Antibody design against a methyltransferase DNA-binding domain

The target was a protein containing a DNA-binding domain of the methylated-DNA–protein-cysteine S-methyltransferase type. Its site combined an exposed loop with neighbouring helices, and the binder was an antibody Fv. All structures and binding effects here were computed, not measured, so even the plausible ones remain predictions.

Target sequence: MEQGTFTDQVYQVVARIPYGRVATYGQIAFFIGAPRSARQVGNALSHTPSFLSLPCHRVVNRLGRTAPGWTEQRRLLEGEGVSFRENGTVDLARSLWRPEE

Starting antibody: VH: QVQLVQSGAEVKKPGASVKVSCRASGYDFVLGSYSWVRQAPGQGLEWMGWIKVSSSRTDYSQKLQGRVTMTTDTSTNTVYMELRTLQSDDTAVYYCARYYGSLDPSDPDYFTFVWGQGTTVTVSS VL: DVVMTQSPLSLPVTLGQPASISCRSSQSLYDSLLGNALNWFQQGPGQSPRRLIYKASNRDSGVPDRFSGSGSGTDFTLKISRVEAEDVGVYYCMQLLHSPHTFGGGTKVEIK

Structure prediction before any mutation:
């Protein structure tokens, strides 16, 4: 089975997010050259193929909010040392992945 | 090296439930994908479902949908499989397996697939 | 579901002779990111399964070089160049590309 080029690019970027860091949907969309496609990034991650081990829990929205209804996501991130602010969002200043490319 | 250690044998009556544990050690628990596979006496391997810890997603075999639940505990690096409403044809050895399908060939955990020792579940009236 | 068909189902072999096991899938197992998502497992008597081959042709760590895998797409082969007594058991192919992950029916290798 062959996946579309956009979806493959999303997975390749997400696979690179380091332990203890997060990326935003918009950041991933920007890295693959599709800056208006943050929603499509989210859709691709919700359908990740069974054969790929991807750190989907390391992806948050532009405000640092975890995915709605995914109660385990915060616990997974806290287990990696990711800090949350009192309003329940990731402290992006401390934890945002900043690849030098 | 990943090791998977499963809980001990169980004897159950029809209608009961069983919950088998599988403790992982050696590699990143959260990035692992875990499958449960069972083998009835003298039969081949039957896939039951998988759980991806890093996405909290599951997929169960259609035959077992509604009777099986897979969960994890990241504090103990343990995966659980619960099978409800047991029947005699659920008698089998139940295996957990961990696989890791990385896109990075330099990853020391690259493309691994490891089985647990198996847990015998006997369902008898 | 992807159907995995193994042949033969039973393979009696003389010690030191080669053995060959075929596995065919009802759909292509090729993926542009991961290649051919076909595994071979060996299960000795009373043992849990052990992986021999991943991505159709790569030997897993610690697997003797008498085991080799080949094939692509839908047609795959496991070969044992010289069967030893310790190779007795059941061999399964398994695909990981499509959910549900499916196994072949198994090939029982035994010494005659």
């Amino acid at each position: 089975m062959e996946q579309g080029t956009f979806t493959d690019q999303v997975y390749q970027v997400v696979a690179r997010i380091p332990y203890g860091r997060v990326a935003t949907y918009g950041q991933i969309a920007f890295f693959i050259g599709a800056p208006r496609s943050a929603r499509q990034v989210g859709n691709a991650l919700s359908h990740t193929p069974s054969f790929l081990s991807l750190p989907c829990h390391r992806v948050v929205n532009r405000l640092g909010r975890t995915a709605p209804g995914w109660t385990e996501q915060r616990r997974l991130l806290e287990g990696e040392g990711v800090s949350f602010r009192e309003n329940g969002t990731v402290d992006l200043a401390r934890s945002l992945w900043r690849p030098e490319e | 090296q990943v090791q998977l250690v499963q809980s001990g044998a169980e004897v159950k009556k029809p209608g009961a439930s069983v919950k088998v544990s599988c403790r992982a050690s050696g590699y990143d628990f959260v990035l692992g994908s875990y499958s449960w596979v069972r083998q009835a006496p003298g039969q081949g391997l039957e896939w039951m479902g998988w759980i991806k810890v890093s996405s909290s997603r599951t997929d169960y075999s259609q035959k077992l949908q509604g009777r099986v639940t897979m969960t994890t505990d990241t504090s103990t690096n343990t995966v659980y499989m619960e099978l409800r409403t047991l029947q005699s044809d659920d008698t089998a050895v139940y295996y957990c397996a961990r696989y890791y399908g990385s896109l990075d060939p330099s990853d020391p955990d690259y493309f691994t697939f490891v089985w647990g020792q198996g847990t015998t579940v006997t369902v008898s009236s | 579901d992807v159907v995995m068909t193994q042949s033969p189902l039973s393979l009696p072999v003389t010690l030191g002779q080669p053995a060959s096991i075929s596995c065919r899938s009802s759909q292509s197992l090729y993926d542009s990111l991961l290649g051919n998502a076909l595994n071979w497992f060996q299960q000795g008597p009373g043992q849990s399964p052990r992986r021999l081959i991943y991505k159709a042709s790569n030997r897993d760590s610690g697997v003797p070089d008498r085991f080799s895998g080949s094939g692509s797409g839908t047609d795959f082969t496991l070969k044992i160049s010289r069967v030893e007594a310790e190779d007795v058991g059941v061999y399964y192919c398994m695909q990981l590309l499509h959910s549900p992950h499916t196994f072949g029916g198994g090939t029982k290798v035994e010494i005659k």

Antibody residues carry H: (heavy) or L: (light), numbered sequentially along each chain; unprefixed residues are the target's. Initially, both chains gathered around the loop from Ser50 to Leu54, with CDR-H2 extending to His57 and Trp70, and CDR-L1 to the helix bearing Asp8. Each variant was made from the best design so far, the working design, and compared with it.

1. Per the model, H:L31Y with L:L34V probably lowered affinity. H:Leu31 had touched Ser53 and Pro55, while L:Leu34 had rested on Phe51 and Leu52. The shorter valine may have fallen short of that hydrophobic pair, but no reliable pose emerged to show it.

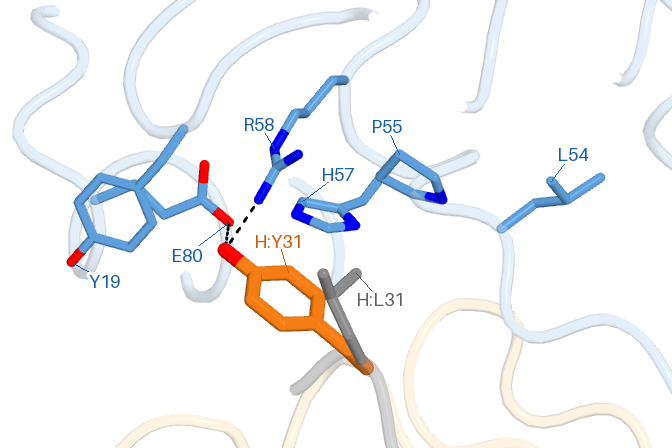
H:L31Y near Pro55 and His57, with the old side chain gray, the new one orange and target residues blue. Dashes in these pictures mark polar contacts in a single prediction; the text follows the consensus of the predictions, so the two can differ.

2. For H:L31H with H:S54M, predicted affinity went down. The histidine kept the backbone hydrogen bond to Ser53. Methionine traded the serine's bonds with Leu54 and His57 for packing against His57 and Trp70, while H:Ser56 lost Trp70 and H:Lys52 lost its bond to Ser50. Neither edit could be blamed alone.

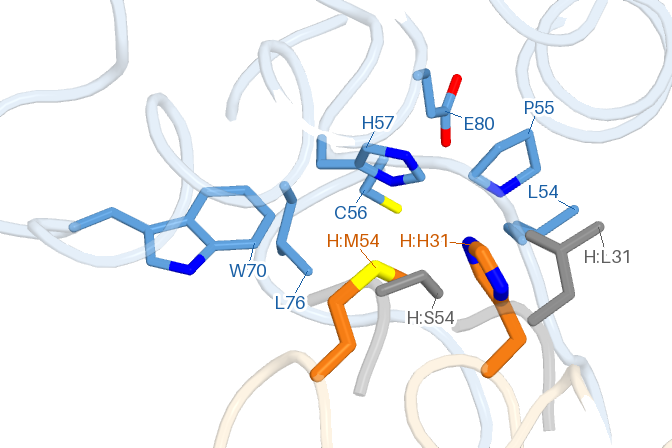
H:S54M and H:L31H with Pro55, His57 and Trp70.

3. Binding was modelled for H:S54M, H:Y99M and H:F111Y, and the result was a loss. H:Met54 again lay against His57 and Trp70, and H:Tyr111 only grazed Phe51. H:Met99 still touched Phe51 but lacked the tyrosine's hydroxyl for bonding to the Ser50 backbone, which H:Ser33 now engaged instead.

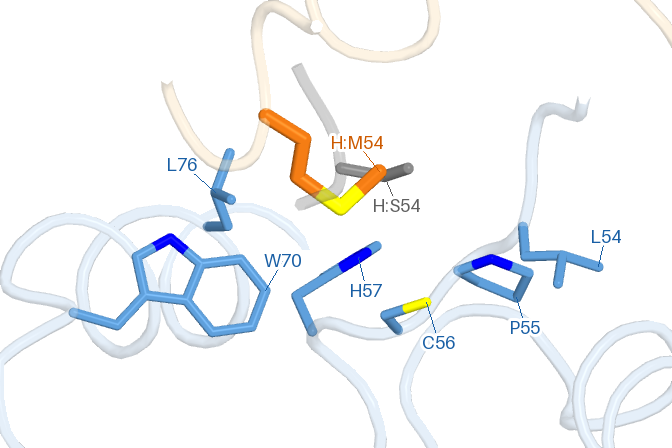
H:S54M with His57 and Trp70.

4. The H:S56I, H:L103I variant was expected to lose affinity. H:Ser56 had hydrogen-bonded to Trp70, whereas isoleucine found no lasting partner. H:Ile103 kept Tyr11 and Gln12 but exchanged Leu52 for Ala15, suggesting that branching closer to the backbone fitted less well between helix and loop.

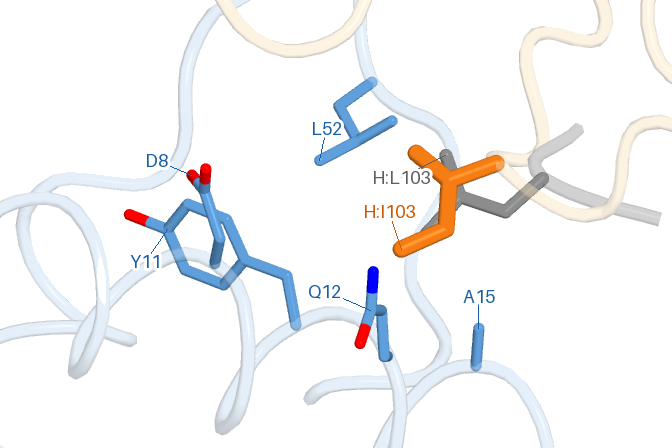
H:L103I with Tyr11, Gln12, Ala15 and Leu52.

5. Together, H:Y99F, L:Y30F and L:S32Y greatly weakened predicted binding. They removed the hydroxyl bonding to Ser50 and replaced the small serine bonding to Asp8; L:Tyr30 had had no regular contact. With no dependable pose, those polar losses were only possible causes.

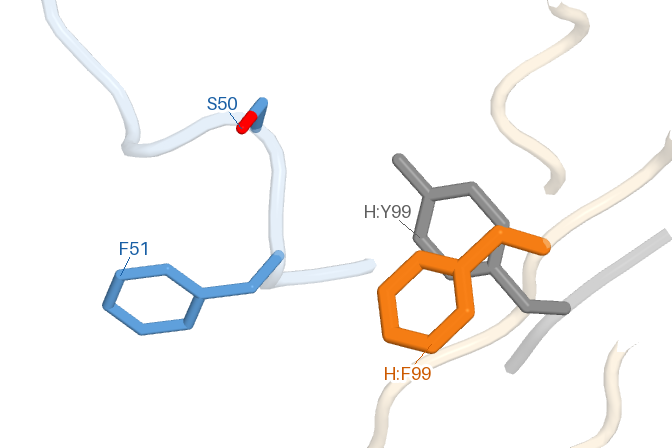
H:Y99F with Ser50 and Phe51.

6. Per the model, H:S54M with H:F111Y probably boosted affinity, and this became the working design. The flexible methionine spread across Pro55, Cys56, His57 and Trp70, apparently compensating for the serine's hydrogen bonds and H:Ser56's hold on Trp70. H:Tyr111 made no persistent contact, though its contribution was not isolated. Variant 3 differed only by H:Y99M, so that edit had been costly in that setting.

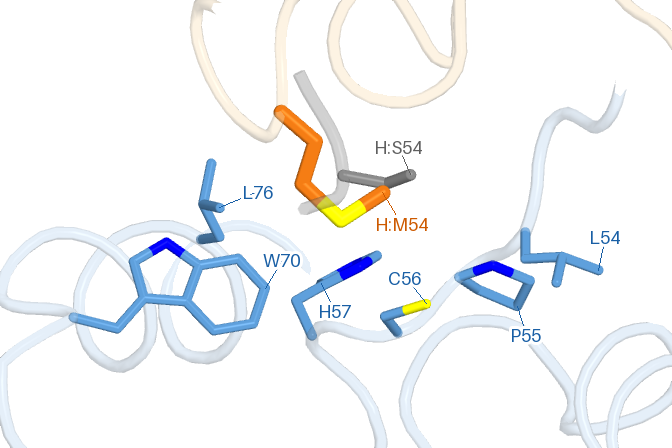
H:S54M with Pro55, Cys56, His57 and Trp70.

7. For H:G32H, H:Y99M and L:H101D, predicted affinity dropped sharply. Of the old residues, only H:Tyr99 had held the target steadily in the working design, packing against Phe51 and now bonding to its backbone. Losing that bond may have mattered, but the variant's pose was too uncertain to tell.

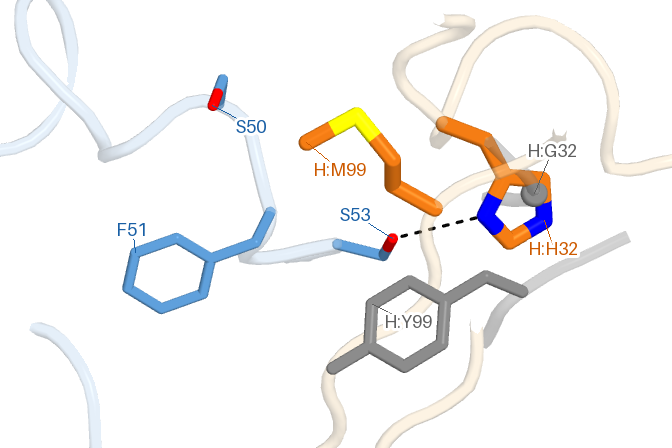
H:Y99M and H:G32H with Ser50, Phe51 and Ser53.

8. Binding was modelled for H:Y99K, L:S32A and L:L96F, and the result was a large loss. Lysine put a charge where a ring had met Phe51, alanine removed the hydroxyl serving Asp8, and phenylalanine enlarged a residue that had just brushed Phe51. Any of these could have hurt; no trustworthy pose was found.

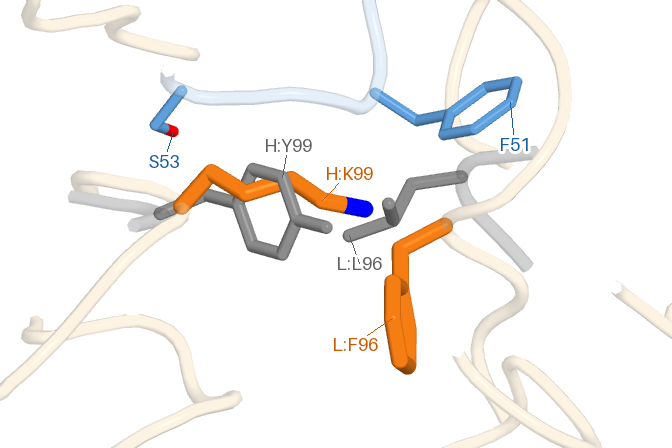
H:Y99K and L:L96F with Phe51 and Ser53, the variant laid onto the earlier design's pose.

9. The H:L31H, H:Y99M, L:D31S variant was expected to gain affinity, and it became the working design. H:His31 gave up the leucine's Pro55 contact and grazed Ser53. H:Met99 packed on Phe51, H:Ser33 bonded to the Ser50 backbone, and H:Met54 exchanged Trp70 for Leu76. L:Ser31 left Phe51 and lay near Asp8, so removing the aspartate may have relieved repulsion between like charges. Both heavy-chain edits had appeared in losing variants, which suggested that context mattered.

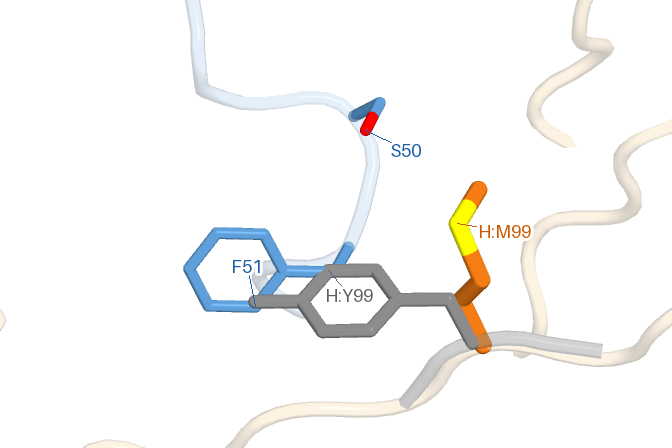
H:Y99M with Ser50 and Phe51, the old binder laid onto the new pose.

10. Together, H:S55R, H:G101E and L:L33Y greatly weakened predicted binding. H:Arg55 stayed on Trp70. H:Glu101 kept the backbone bonds to Phe51 and Ser53 but pressed an acidic side chain against hydrophobic Phe51 and Leu52, plausibly a poor match. L:Tyr33 kept Asp8 and Tyr11 but lost Gln12, and H:Tyr111 lost a contact it had acquired with Phe51.

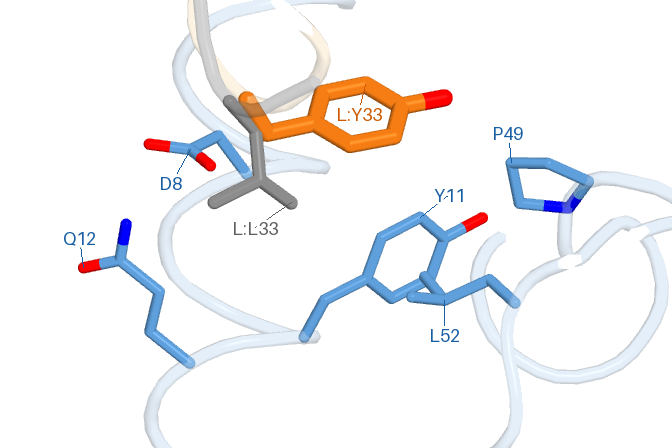
L:L33Y with Asp8, Tyr11 and Gln12.

11. Per the model, H:G32H with H:T112S probably left affinity about the same. Neither position engaged the target steadily before or after, although H:Met54 regained Trp70. The working design was retained.

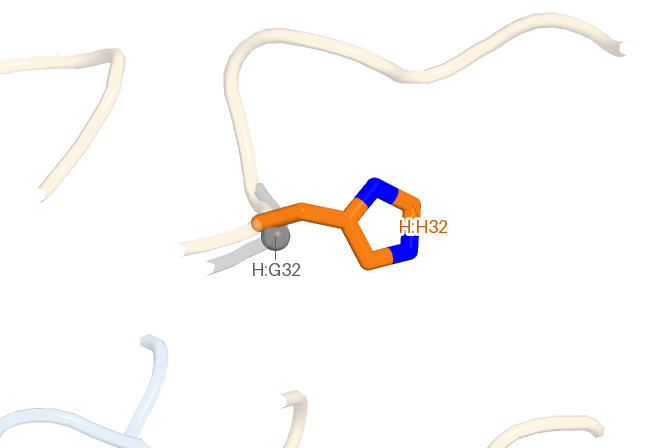
H:G32H, with no target residue close enough to draw.

12. For H:Y111L with L:S31L, predicted affinity fell steeply. H:Leu111 still met Phe51, while L:Leu31 set a nonpolar side chain against Asp8, perhaps shielding its charge from water without offering a hydrogen bond. Elsewhere, H:Lys52 and H:Arg57 lost their contacts with Thr48, and L:Leu33 lost Tyr11.

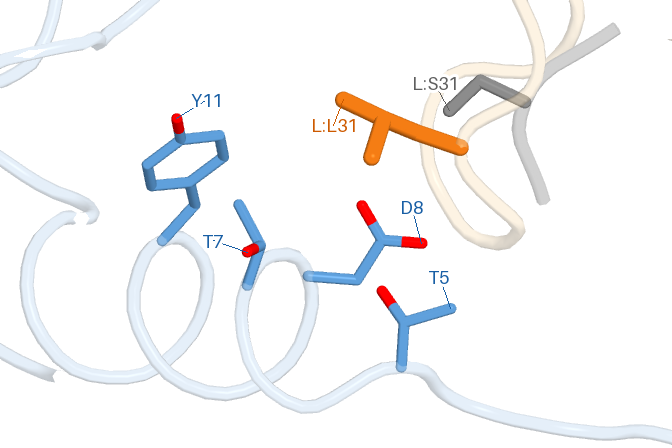
L:S31L with Thr7, Asp8 and Tyr11.

13. Binding was modelled for H:Y100F, L:S31G and L:L33Y, and the result was a heavy loss. The old residues had touched Ser53, Asp8, and the helix from Asp8 to Gln12, respectively. No credible pose explained the loss, though tyrosine at L:33 had now featured in two poor combinations.

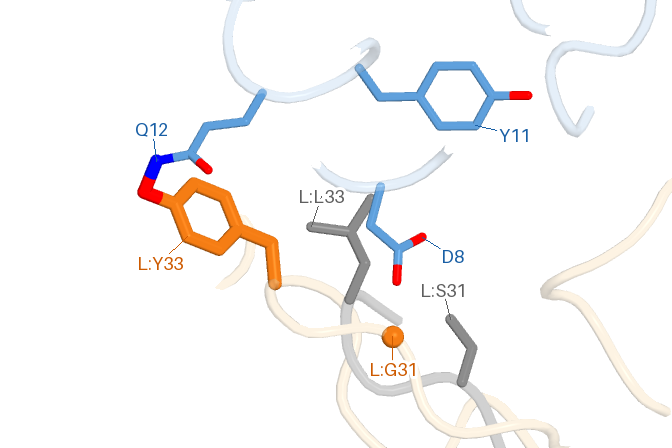
L:L33Y and L:S31G with Asp8, Tyr11 and Gln12.

14. The H:M99A, H:Y100E, L:L96Q variant was expected to lose much of its affinity. H:Met99 and L:Leu96 had both packed against Phe51, and H:Tyr100 against Ser53. Smaller or more polar replacements presumably stripped away that nonpolar cover, but the pose could not be established.

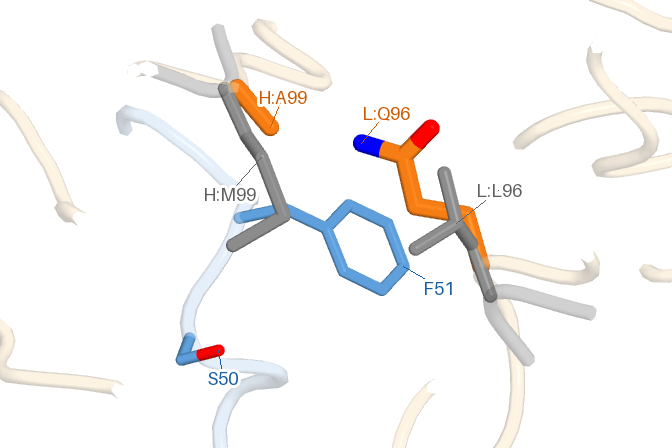
H:M99A and L:L96Q with Ser50 and Phe51.

15. Together, H:G32H, L:L33I and L:H101D improved predicted binding and were carried forward. H:His32 stayed uninvolved, and L:Ile33 preserved the leucine's contacts with Asp8, Tyr11 and Gln12. L:Asp101 kept the histidine's hydrogen bond to Ser50, and a carboxylate is a good acceptor for a hydroxyl. New bonds joined L:Ser31 to Asp8 and H:Lys52 to Thr48, while H:Arg57 and L:Leu34 shed some contacts. Given variant 11, the light-chain edits were the likelier contributors.

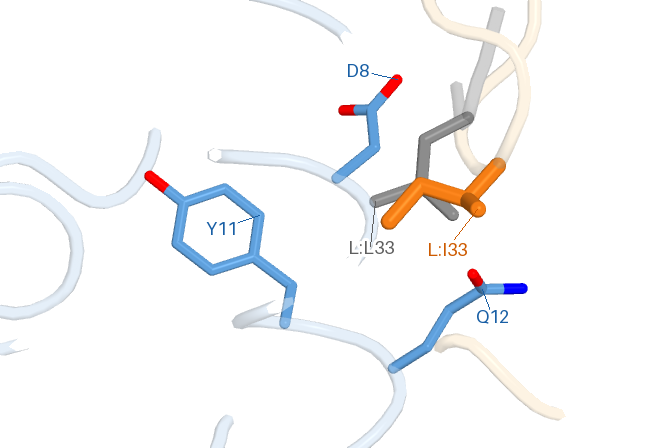
L:L33I with Asp8, Tyr11 and Gln12.

16. Per the model, H:Y100Q with L:L97Y probably lowered affinity substantially. Glutamine abandoned the tyrosine's packing on Ser53, neighbouring H:Gly101 lost its backbone bond there, and H:Arg57 lost its bond to Thr48. L:Tyr97 packed more fully on Pro49 and bonded to Asp8, which apparently could not make up for the loosened grip on the loop.

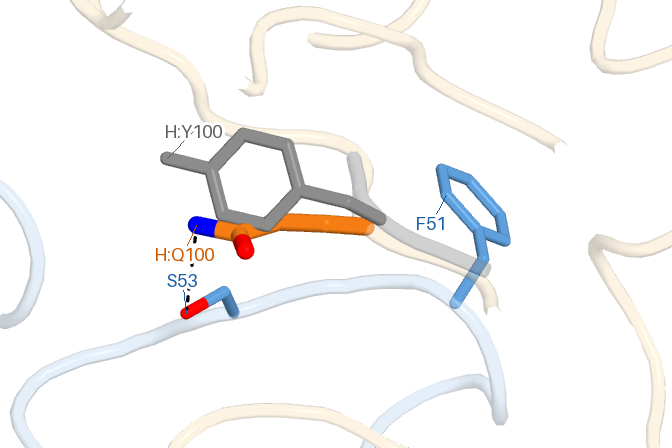
H:Y100Q with Phe51 and Ser53.

17. For L:I33L, L:L34Y and L:L97V, predicted affinity declined. L:Leu33 touched the same helix residues as the isoleucine, and L:Val97, like the leucine, only skimmed Pro49. L:Tyr34 kept Phe51 but lost Leu52, the clearest change, though it was not tested alone.

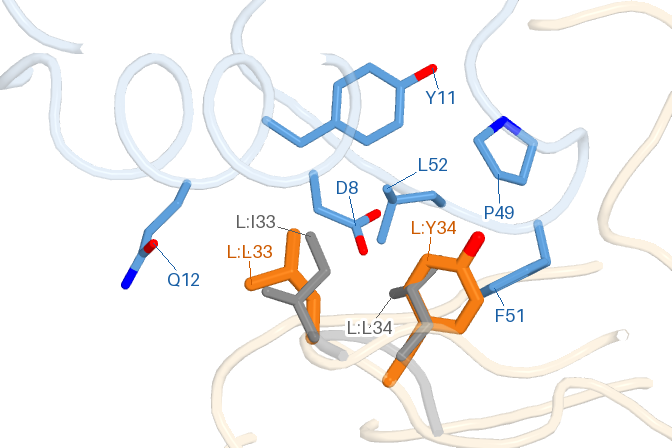
L:I33L and L:L34Y with Asp8, Tyr11, Gln12, Phe51 and Leu52.

Variant 15 was the best overall, with a confidently modelled interface and far better predicted binding than the start. It carried H:L31H, H:G32H, H:S54M, H:Y99M, H:F111Y, L:D31S, L:L33I and L:H101D.

Final antibody: VH: QVQLVQSGAEVKKPGASVKVSCRASGYDFVHHSYSWVRQAPGQGLEWMGWIKVMSSRTDYSQKLQGRVTMTTDTSTNTVYMELRTLQSDDTAVYYCARMYGSLDPSDPDYYTFVWGQGTTVTVSS VL: DVVMTQSPLSLPVTLGQPASISCRSSQSLYSSILGNALNWFQQGPGQSPRRLIYKASNRDSGVPDRFSGSGSGTDFTLKISRVEAEDVGVYYCMQLLHSPDTFGGGTKVEIK

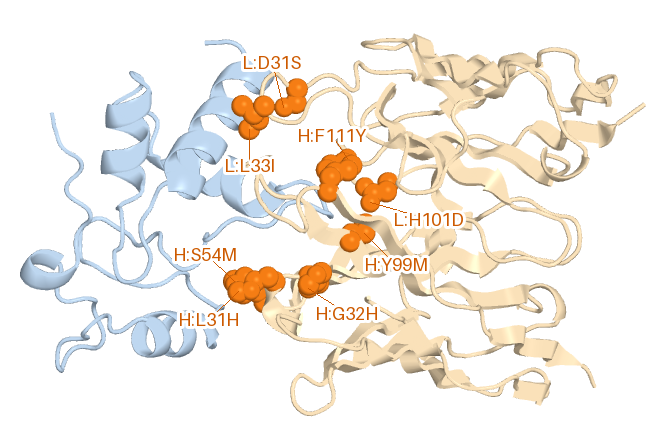
The final complex, with the target pale blue, the binder pale orange and side chains differing from the start as orange spheres.

The predictions favored a nonpolar enclosure for Phe51 and Leu52, built from H:Met99, H:Leu103, H:Tyr111, L:Leu34 and L:Leu96. Around it they favored hydrogen bonds to the loop: H:Gly101 to the backbone of Phe51 and Ser53, H:Ser33 and L:Asp101 to Ser50, and H:Lys52 and H:Arg57 to Thr48, with H:Tyr100 packed on Ser53. At the flanks, they favored methionine at H:54 against His57 and Leu76, small hydroxyl residues at L:31 and L:32 for Asp8, and an aliphatic residue at L:33 along the helix.

Combinations that put charge against Phe51, crowded Asp8 with bulky hydrophobic residues, replaced H:Tyr100 or surrendered Leu52 contacts were disfavored. Because every variant combined edits, these predicted preferences applied more firmly to the combinations than to any single residue.